# Mutations in a nanobody designed against stringent starvation protein A

The starting design was a 119-residue nanobody set against a largely helical surface on the GST C-terminal domain of the stringent starvation protein A homolog from Histophilus somni.

Target sequence: YPVSRGKSRLLMLRIEQDWYPVLEKAEKGSESERAIALKQLKEEILAIAPVFSQSLYFMSEEFRLVDCYIAPLLWRMQQLGVVFTGTGSKAIKSYMERVFQRDSFLQSVGEMTPKNLMEDK

Starting nanobody sequence: QVQLVETGGGLVQPGGSLRLSCAASGFKVKNFIMGWARQVPGKGLEWVSRISFFGGTKYQDSVKGRFTISRDNAKSTVYLQMNSLKPEDTAVYYCAKGSMVGRGIQVLWGQGTQVTVSS

The predicted pose of the binder on its target:
Amino acid sequence: YPVSRGKSRLLMLRIEQDWYPVLEKAEKGSESERAIALKQLKEEILAIAPVFSQSLYFMSEEFRLVDCYIAPLLWRMQQLGVVFTGTGSKAIKSYMERVFQRDSFLQSVGEMTPKNLMEDK
Amino acid sequence: QVQLVETGGGLVQPGGSLRLSCAASGFKVKNFIMGWARQVPGKGLEWVSRISFFGGTKYQDSVKGRFTISRDNAKSTVYLQMNSLKPEDTAVYYCAKGSMVGRGIQVLWGQGTQVTVSS
Repeated sequence: YPVSRGKSRLLMLRIEQDWYPVLEKAEKGSESERAIALKQLKEEILAIAPVFSQSLYFMSEEFRLVDCYIAPLLWRMQQLGVVFTGTGSKAIKSYMERVFQRDSFLQSVGEMTPKNLMEDK
Repeated sequence: QVQLVETGGGLVQPGGSLRLSCAASGFKVKNFIMGWARQVPGKGLEWVSRISFFGGTKYQDSVKGRFTISRDNAKSTVYLQMNSLKPEDTAVYYCAKGSMVGRGIQVLWGQGTQVTVSS
């Protein structure tokens, strides 16, 4: 069954509480800790792969707040070199291709200008 | 240490061509969204082109069909082939590396290379 709009808040909570901490372990950990964490994330995300193909965006035909939770997580996994394979991977990759090239997404998470990087660290 | 170094700028007549190179160090270019932006004299900074994780490309409308972004992962280099150059293409061109930090985009810029198109 597709997840209703009323349940998107629960999914955002799951992403925040269950998935982001594992991503942080992958980013901060040793090579072996990273491999374990990324395997766990890949398996959990692939388990919901049909959600990525039900609509143009995550659970919706329009870009929404829940995309601001899942899309940055997927981006950070790509920065770690993750490759999705197997059943469901095409749906996840298609979602990423739609969102990461969308100007409105890039604007919603920040401007890509030299001024953004010329600010004090 | 992560660095981006642009080369290949210069003076060219209208209708000419230039190829910009962006040598990257300290990371794998295939794992990031890479791109080019330009600072036009008297105007703000604008995006020119970007290339995503999967090789997909995107271009500003004013350069479509004239400019081509590409990358060579083995050489850690991103290119911008600029053909049919016009005076309005005169700008400082910056290579860009787009990273997601937290849930916001952080962009690393090179020092830039001047392109001047003069009749």

All structures and outcomes described here were computed predictions, and none was verified by measurement. Residues are numbered sequentially along each chain, not by an antibody scheme.

In CDR1, N31 and F32 lay against target Q79, and I33 against target W75. In CDR2, F53 covered target W75, Q78 and F100, F54 met target Q78, K93, M96 and E97, and R50 and K58 formed salt bridges with target D103. CDR3 brought M100 and I105 onto target W75 and V109 and paired its R103 with target E16. Binder V107 and framework residues L45, W47 and W109 rested along the target stretch from M112 to L117.

Each variant was made from, and compared with, the best design up to that point, termed the reference. All mutations were in the binder.

## I33->T + V107->T

Following I33->T + V107->T, the target was predicted to be bound far more weakly than by the reference. Binder I33 had contacted target W75, and binder V107 target M112 and L117, whereas the variant could not be placed reliably. Threonine introduces a hydroxyl that probably suited these nonpolar partners poorly, although the two mutations were not separated.

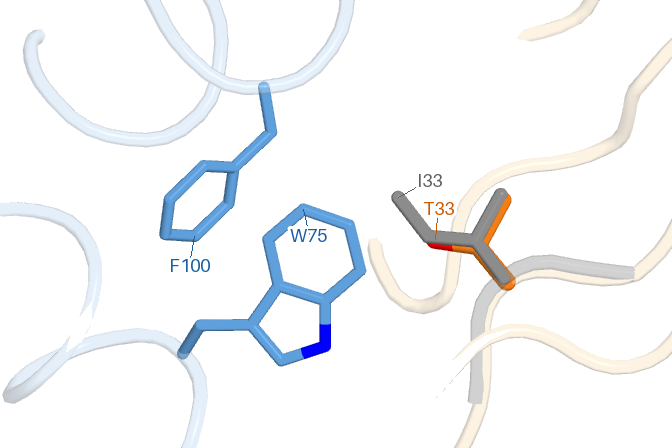
I33->T near target W75 and F100, with the variant overlaid on the earlier pose (old side chain gray, new side chain orange, target residues blue). Throughout, dashed lines are the polar contacts of just the one model drawn; the text follows the consensus of the predictions, so the two can differ.

## S99->D

The S99->D mutation left predicted affinity about the same and was not retained. Serine had grazed target W75 and Q79, and aspartate grazed only Q79. A small charged group was apparently tolerated here without finding a useful partner.

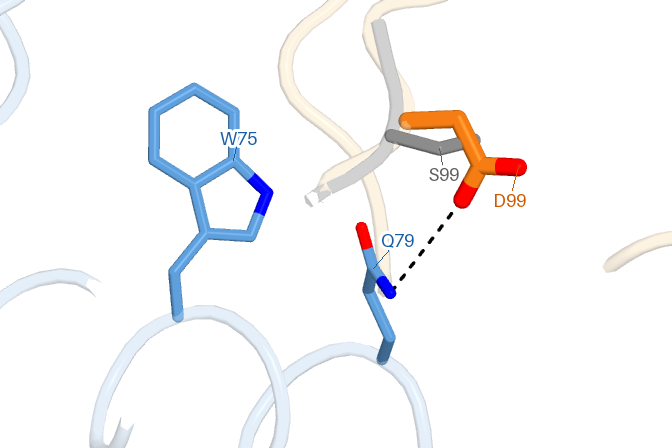
S99->D beside target W75 and Q79.

## G98->Q + V107->M

G98->Q + V107->M appeared highly detrimental to modelled binding. Binder G98 had lain just within reach of target W75, Q79 and M112, and binder V107 against target M112 and L117. The variant had no dependable pose. A polar amide near the target tryptophan, or crowding by the longer methionine, could have been responsible.

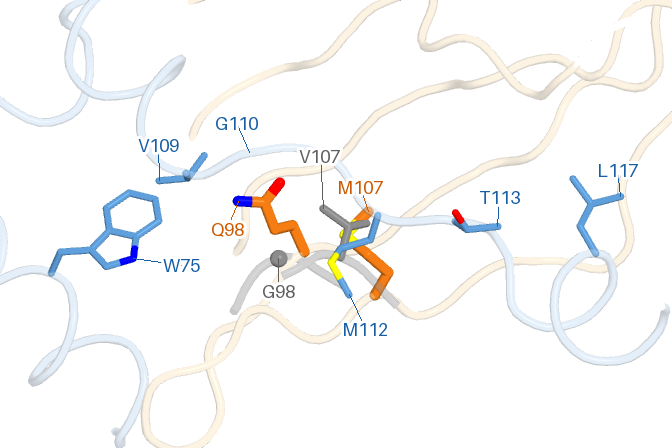
G98->Q + V107->M with target W75, V109, G110, M112, T113 and L117.

## G104->R

With G104->R, predicted binding went up, and this variant became the reference. Glycine had brushed target V109, while arginine made similarly light contact with target S108, V109 and G110. These marginal contacts did not clearly explain the gain, though replacing a flexible glycine may have steadied CDR3.

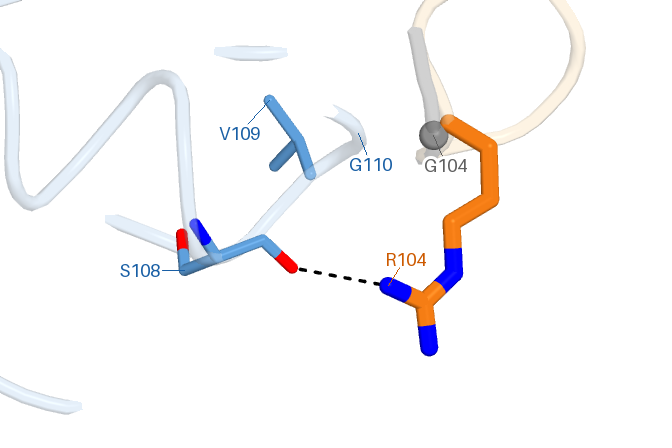
G104->R alongside target S108, V109 and G110.

## F32->G + F54->V

For F32->G + F54->V, computed binding deteriorated sharply relative to the reference. Binder F32 had rested on target Q79, and binder F54 on target K93, M96 and E97. With both rings gone, no reliable complex emerged. Lost packing surface in two loops was a plausible cause, but neither mutation could be singled out.

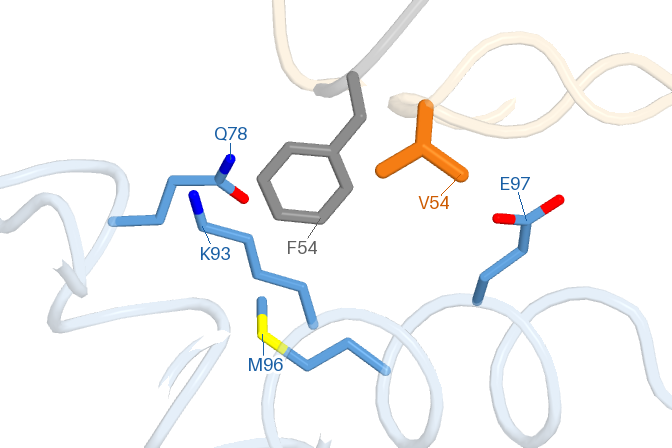
F54->V with target Q78, K93, M96 and E97.

## F54->A

Under the F54->A variant, interaction with the target was predicted to be strongly disfavoured. The ring had spanned target K93, M96 and E97, whereas alanine scarcely reached E97. This single mutation suggested that a methyl group was too short to cover the methionine and the aliphatic stems of its charged neighbours.

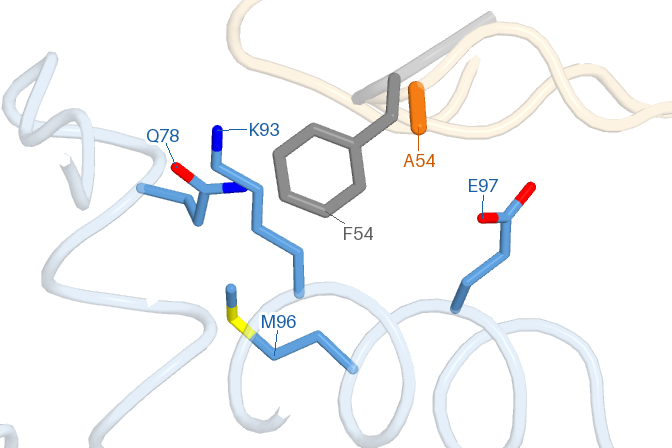
F54->A facing target Q78, K93, M96 and E97.

## F32->P + G55->R

Following F32->P + G55->R, the target was expected to be bound much less well. Binder F32 had packed against target Q79, and binder G55 had skimmed target E97, but neither replacement held a consistent contact. Binder N31 also lost target Q79, and binder F53 lost target W75 and F100. Adding proline and removing glycine both restrict the backbone, so either could have distorted its loop.

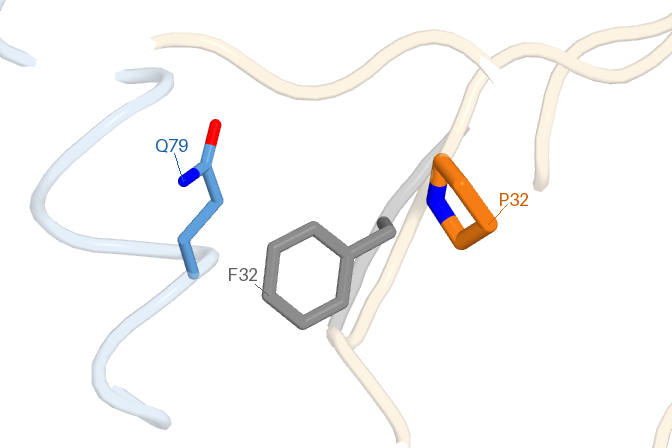
F32->P next to target Q79.

## R104->G + I105->V

The R104->G + I105->V mutations severely compromised predicted affinity. Binder R104 had lightly touched target S108 through G110. Binder I105 had nestled among target W75, L106, V109 and M112, with a main-chain hydrogen bond to V109. The variant could not be positioned with confidence. Reverting the arginine undid an earlier gain, and shortening the isoleucine may also have loosened a central hydrophobic contact.

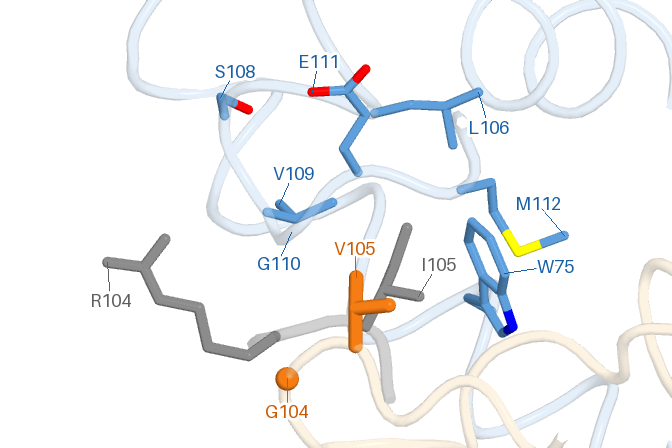
R104->G + I105->V, overlaid on the earlier pose, with target W75, L106 and S108 through M112.

## S52->L

S52->L appeared beneficial to predicted binding and joined R104 in the reference. Serine had formed a hydrogen bond with target E97. Leucine instead packed against target E97, F100 and Q101, and binder F54 regained contact with target Q78. Burying nonpolar surface probably outweighed the lost hydrogen bond, for which water could compete.

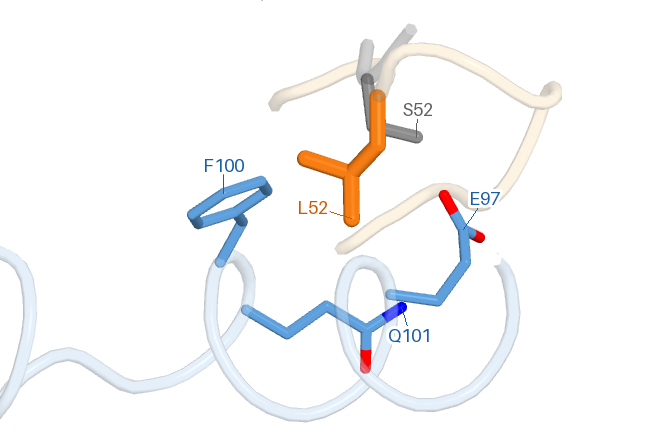
S52->L with target E97, F100 and Q101.

## F54->E + G56->Y

With F54->E + G56->Y, modelled binding stayed about level, and the reference was kept. Of the phenylalanine's target partners, Q78, K93, M96 and E97, glutamate retained only K93. Tyrosine packed against target E97 in place of glycine's backbone hydrogen bond, and binder W109 gained contact with target T113. The new ring, or an acid near the target lysine, may have offset the loss of phenylalanine.

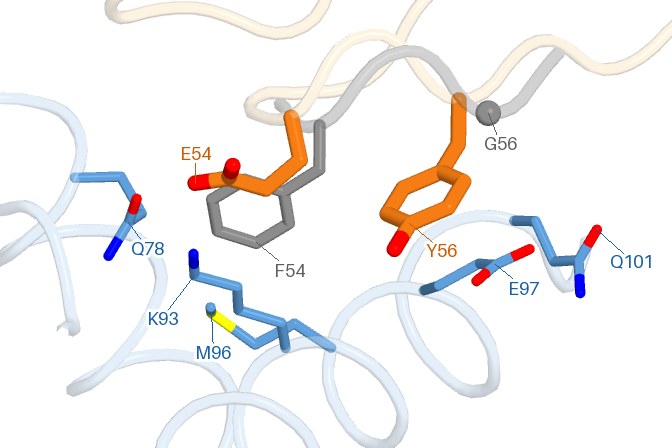
F54->E + G56->Y with target Q78, K93, M96, E97 and Q101.

## G56->K

For G56->K, predicted binding remained essentially unchanged, and the mutation was not adopted. The backbone hydrogen bond to target E97 gave way to packing against target Q101. Binder I33 and F54 lost target F100 and Q78, respectively, and binder K58 lost its hydrogen bond to the target Q101 backbone. The contacts did not explain why these losses cost so little.

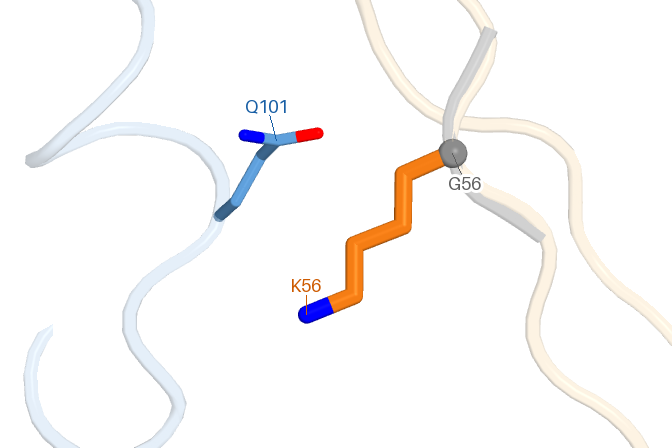
G56->K near target Q101, with the old binder overlaid on the new pose.

## L52->Y + G55->H

Under the L52->Y + G55->H variant, the computed interaction was largely unaffected, so the reference stood. Tyrosine kept leucine's contacts with target F100 and Q101 but not E97. Histidine found no stable partner where glycine had grazed target E97. Binder I33, F54 and I105 lost target F100, Q78 and L106, respectively. The broad tyrosine ring may have substituted adequately for leucine.

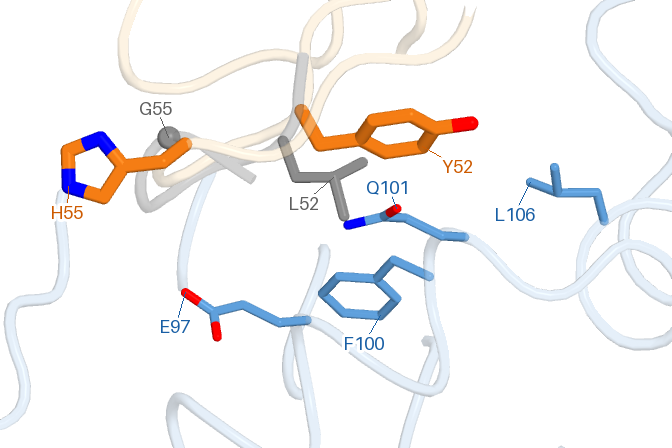
L52->Y + G55->H with target E97, F100, Q101 and L106.

## N31->H

Following N31->H, the target was predicted to be bound about as well as by the reference, which was retained. Histidine preserved asparagine's contact with target Q79 and also reached target G81. That extra contact with a loop glycine presumably buried too little surface to matter.

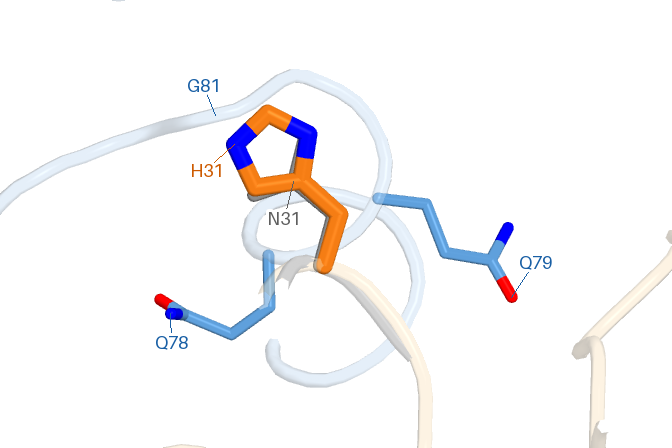
N31->H beside target Q78, Q79 and G81.

## F32->I + V107->E

The F32->I + V107->E mutations greatly reduced expected affinity. In the reference, binder F32 lay against target Q79 and binder V107 against target M112, but the variant yielded no trustworthy arrangement. Placing a carboxylate beside methionine may have carried a desolvation cost, and the loss of the flat ring could also have contributed.

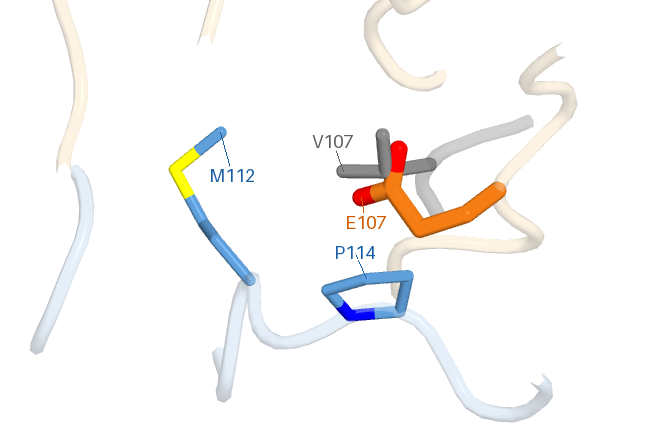
V107->E, overlaid on the earlier pose, near target M112 and P114.

## R50->F + F54->Q

R50->F + F54->Q appeared detrimental to predicted binding. Binder F50 kept arginine's packing against target L106 but could not form its salt bridge with target D103. Binder Q54 only skimmed target M96 and E97, where phenylalanine had packed broadly. Binder I33 and I105 also lost target F100 and L106, respectively. Either the missing charge pair or the thinner packing could have accounted for the decline.

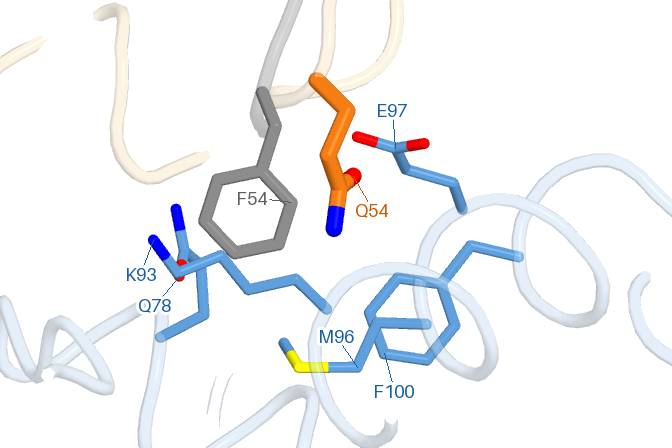
F54->Q with target Q78, K93, M96, E97 and F100.

## S99->L

With S99->L, computed binding fell steeply. Leucine, like serine, made only glancing contact with target W75 and Q79, while binder F54 lost target Q78. These changes hardly explained so large an effect. Since aspartate had been tolerated, the loop may have needed a small or polar residue here to keep its shape.

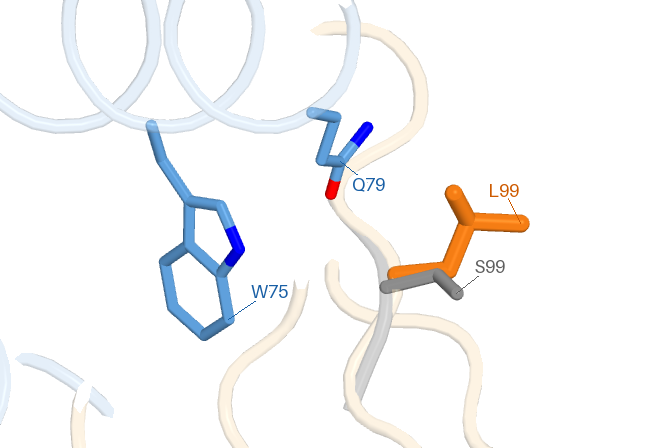
S99->L beside target W75 and Q79.

## K28->P + G98->L

For K28->P + G98->L, predicted binding improved relative to the reference, and both mutations were kept. Binder position 28 had no lasting target contact before or after. Leucine packed against target W75, which glycine had merely approached, and the backbone of binder T57 gained a hydrogen bond to target Q101. Nonpolar filling beside the tryptophan was a plausible explanation, consistent with the poor result of the variant carrying glutamine here. Proline may also have stiffened CDR1, however, and neither mutation was tested alone.

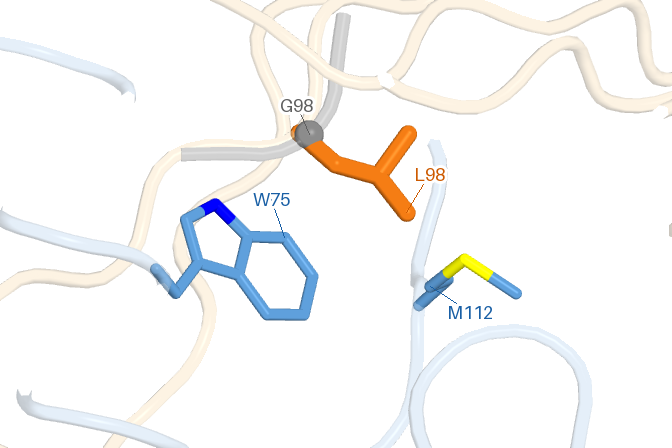
G98->L with target W75 and M112.

## The final design and the target's preferences

The best design carried K28->P + S52->L + G98->L + G104->R. It was predicted to bind far better than the starting design, and its interface was modelled with confidence.

Final nanobody sequence: QVQLVETGGGLVQPGGSLRLSCAASGFPVKNFIMGWARQVPGKGLEWVSRILFFGGTKYQDSVKGRFTISRDNAKSTVYLQMNSLKPEDTAVYYCAKLSMVGRRIQVLWGQGTQVTVSS

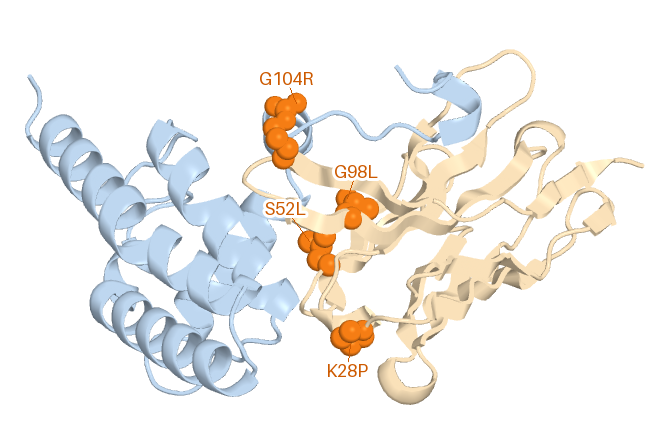
The whole final complex, with the target pale blue, the binder pale orange and the side chains that differ from the start as orange spheres.

The predictions favoured a hydrophobic cluster around target W75, supplied by binder I33, F53, L98, M100 and I105, and extended over target F100 by a bulky residue such as leucine at binder position 52. Complementary charges flanked it, with binder R50 and K58 paired to target D103 and binder R103 to target E16, although no variant isolated their contributions. Nonpolar framework residues L45, W47 and W109 covered the target loop from M112 to P114.

Phenylalanine suited binder position 54 against the target helix bearing K93, M96 and E97, and its removal was tolerated only when glutamate replaced it alongside a tyrosine at 56. Arginine was preferred to glycine at binder position 104, and serine or aspartate to leucine at 99. Binder positions 31 and 56 accepted the tested changes without gain.

The predictions argued most directly against alanine at binder position 54 and leucine at 99. On the weaker evidence of paired mutations, they also favoured keeping binder F32, R50, I105 and V107, and avoiding polar side chains at binder positions 33, 98 and 107, which faced the target's tryptophan and methionine.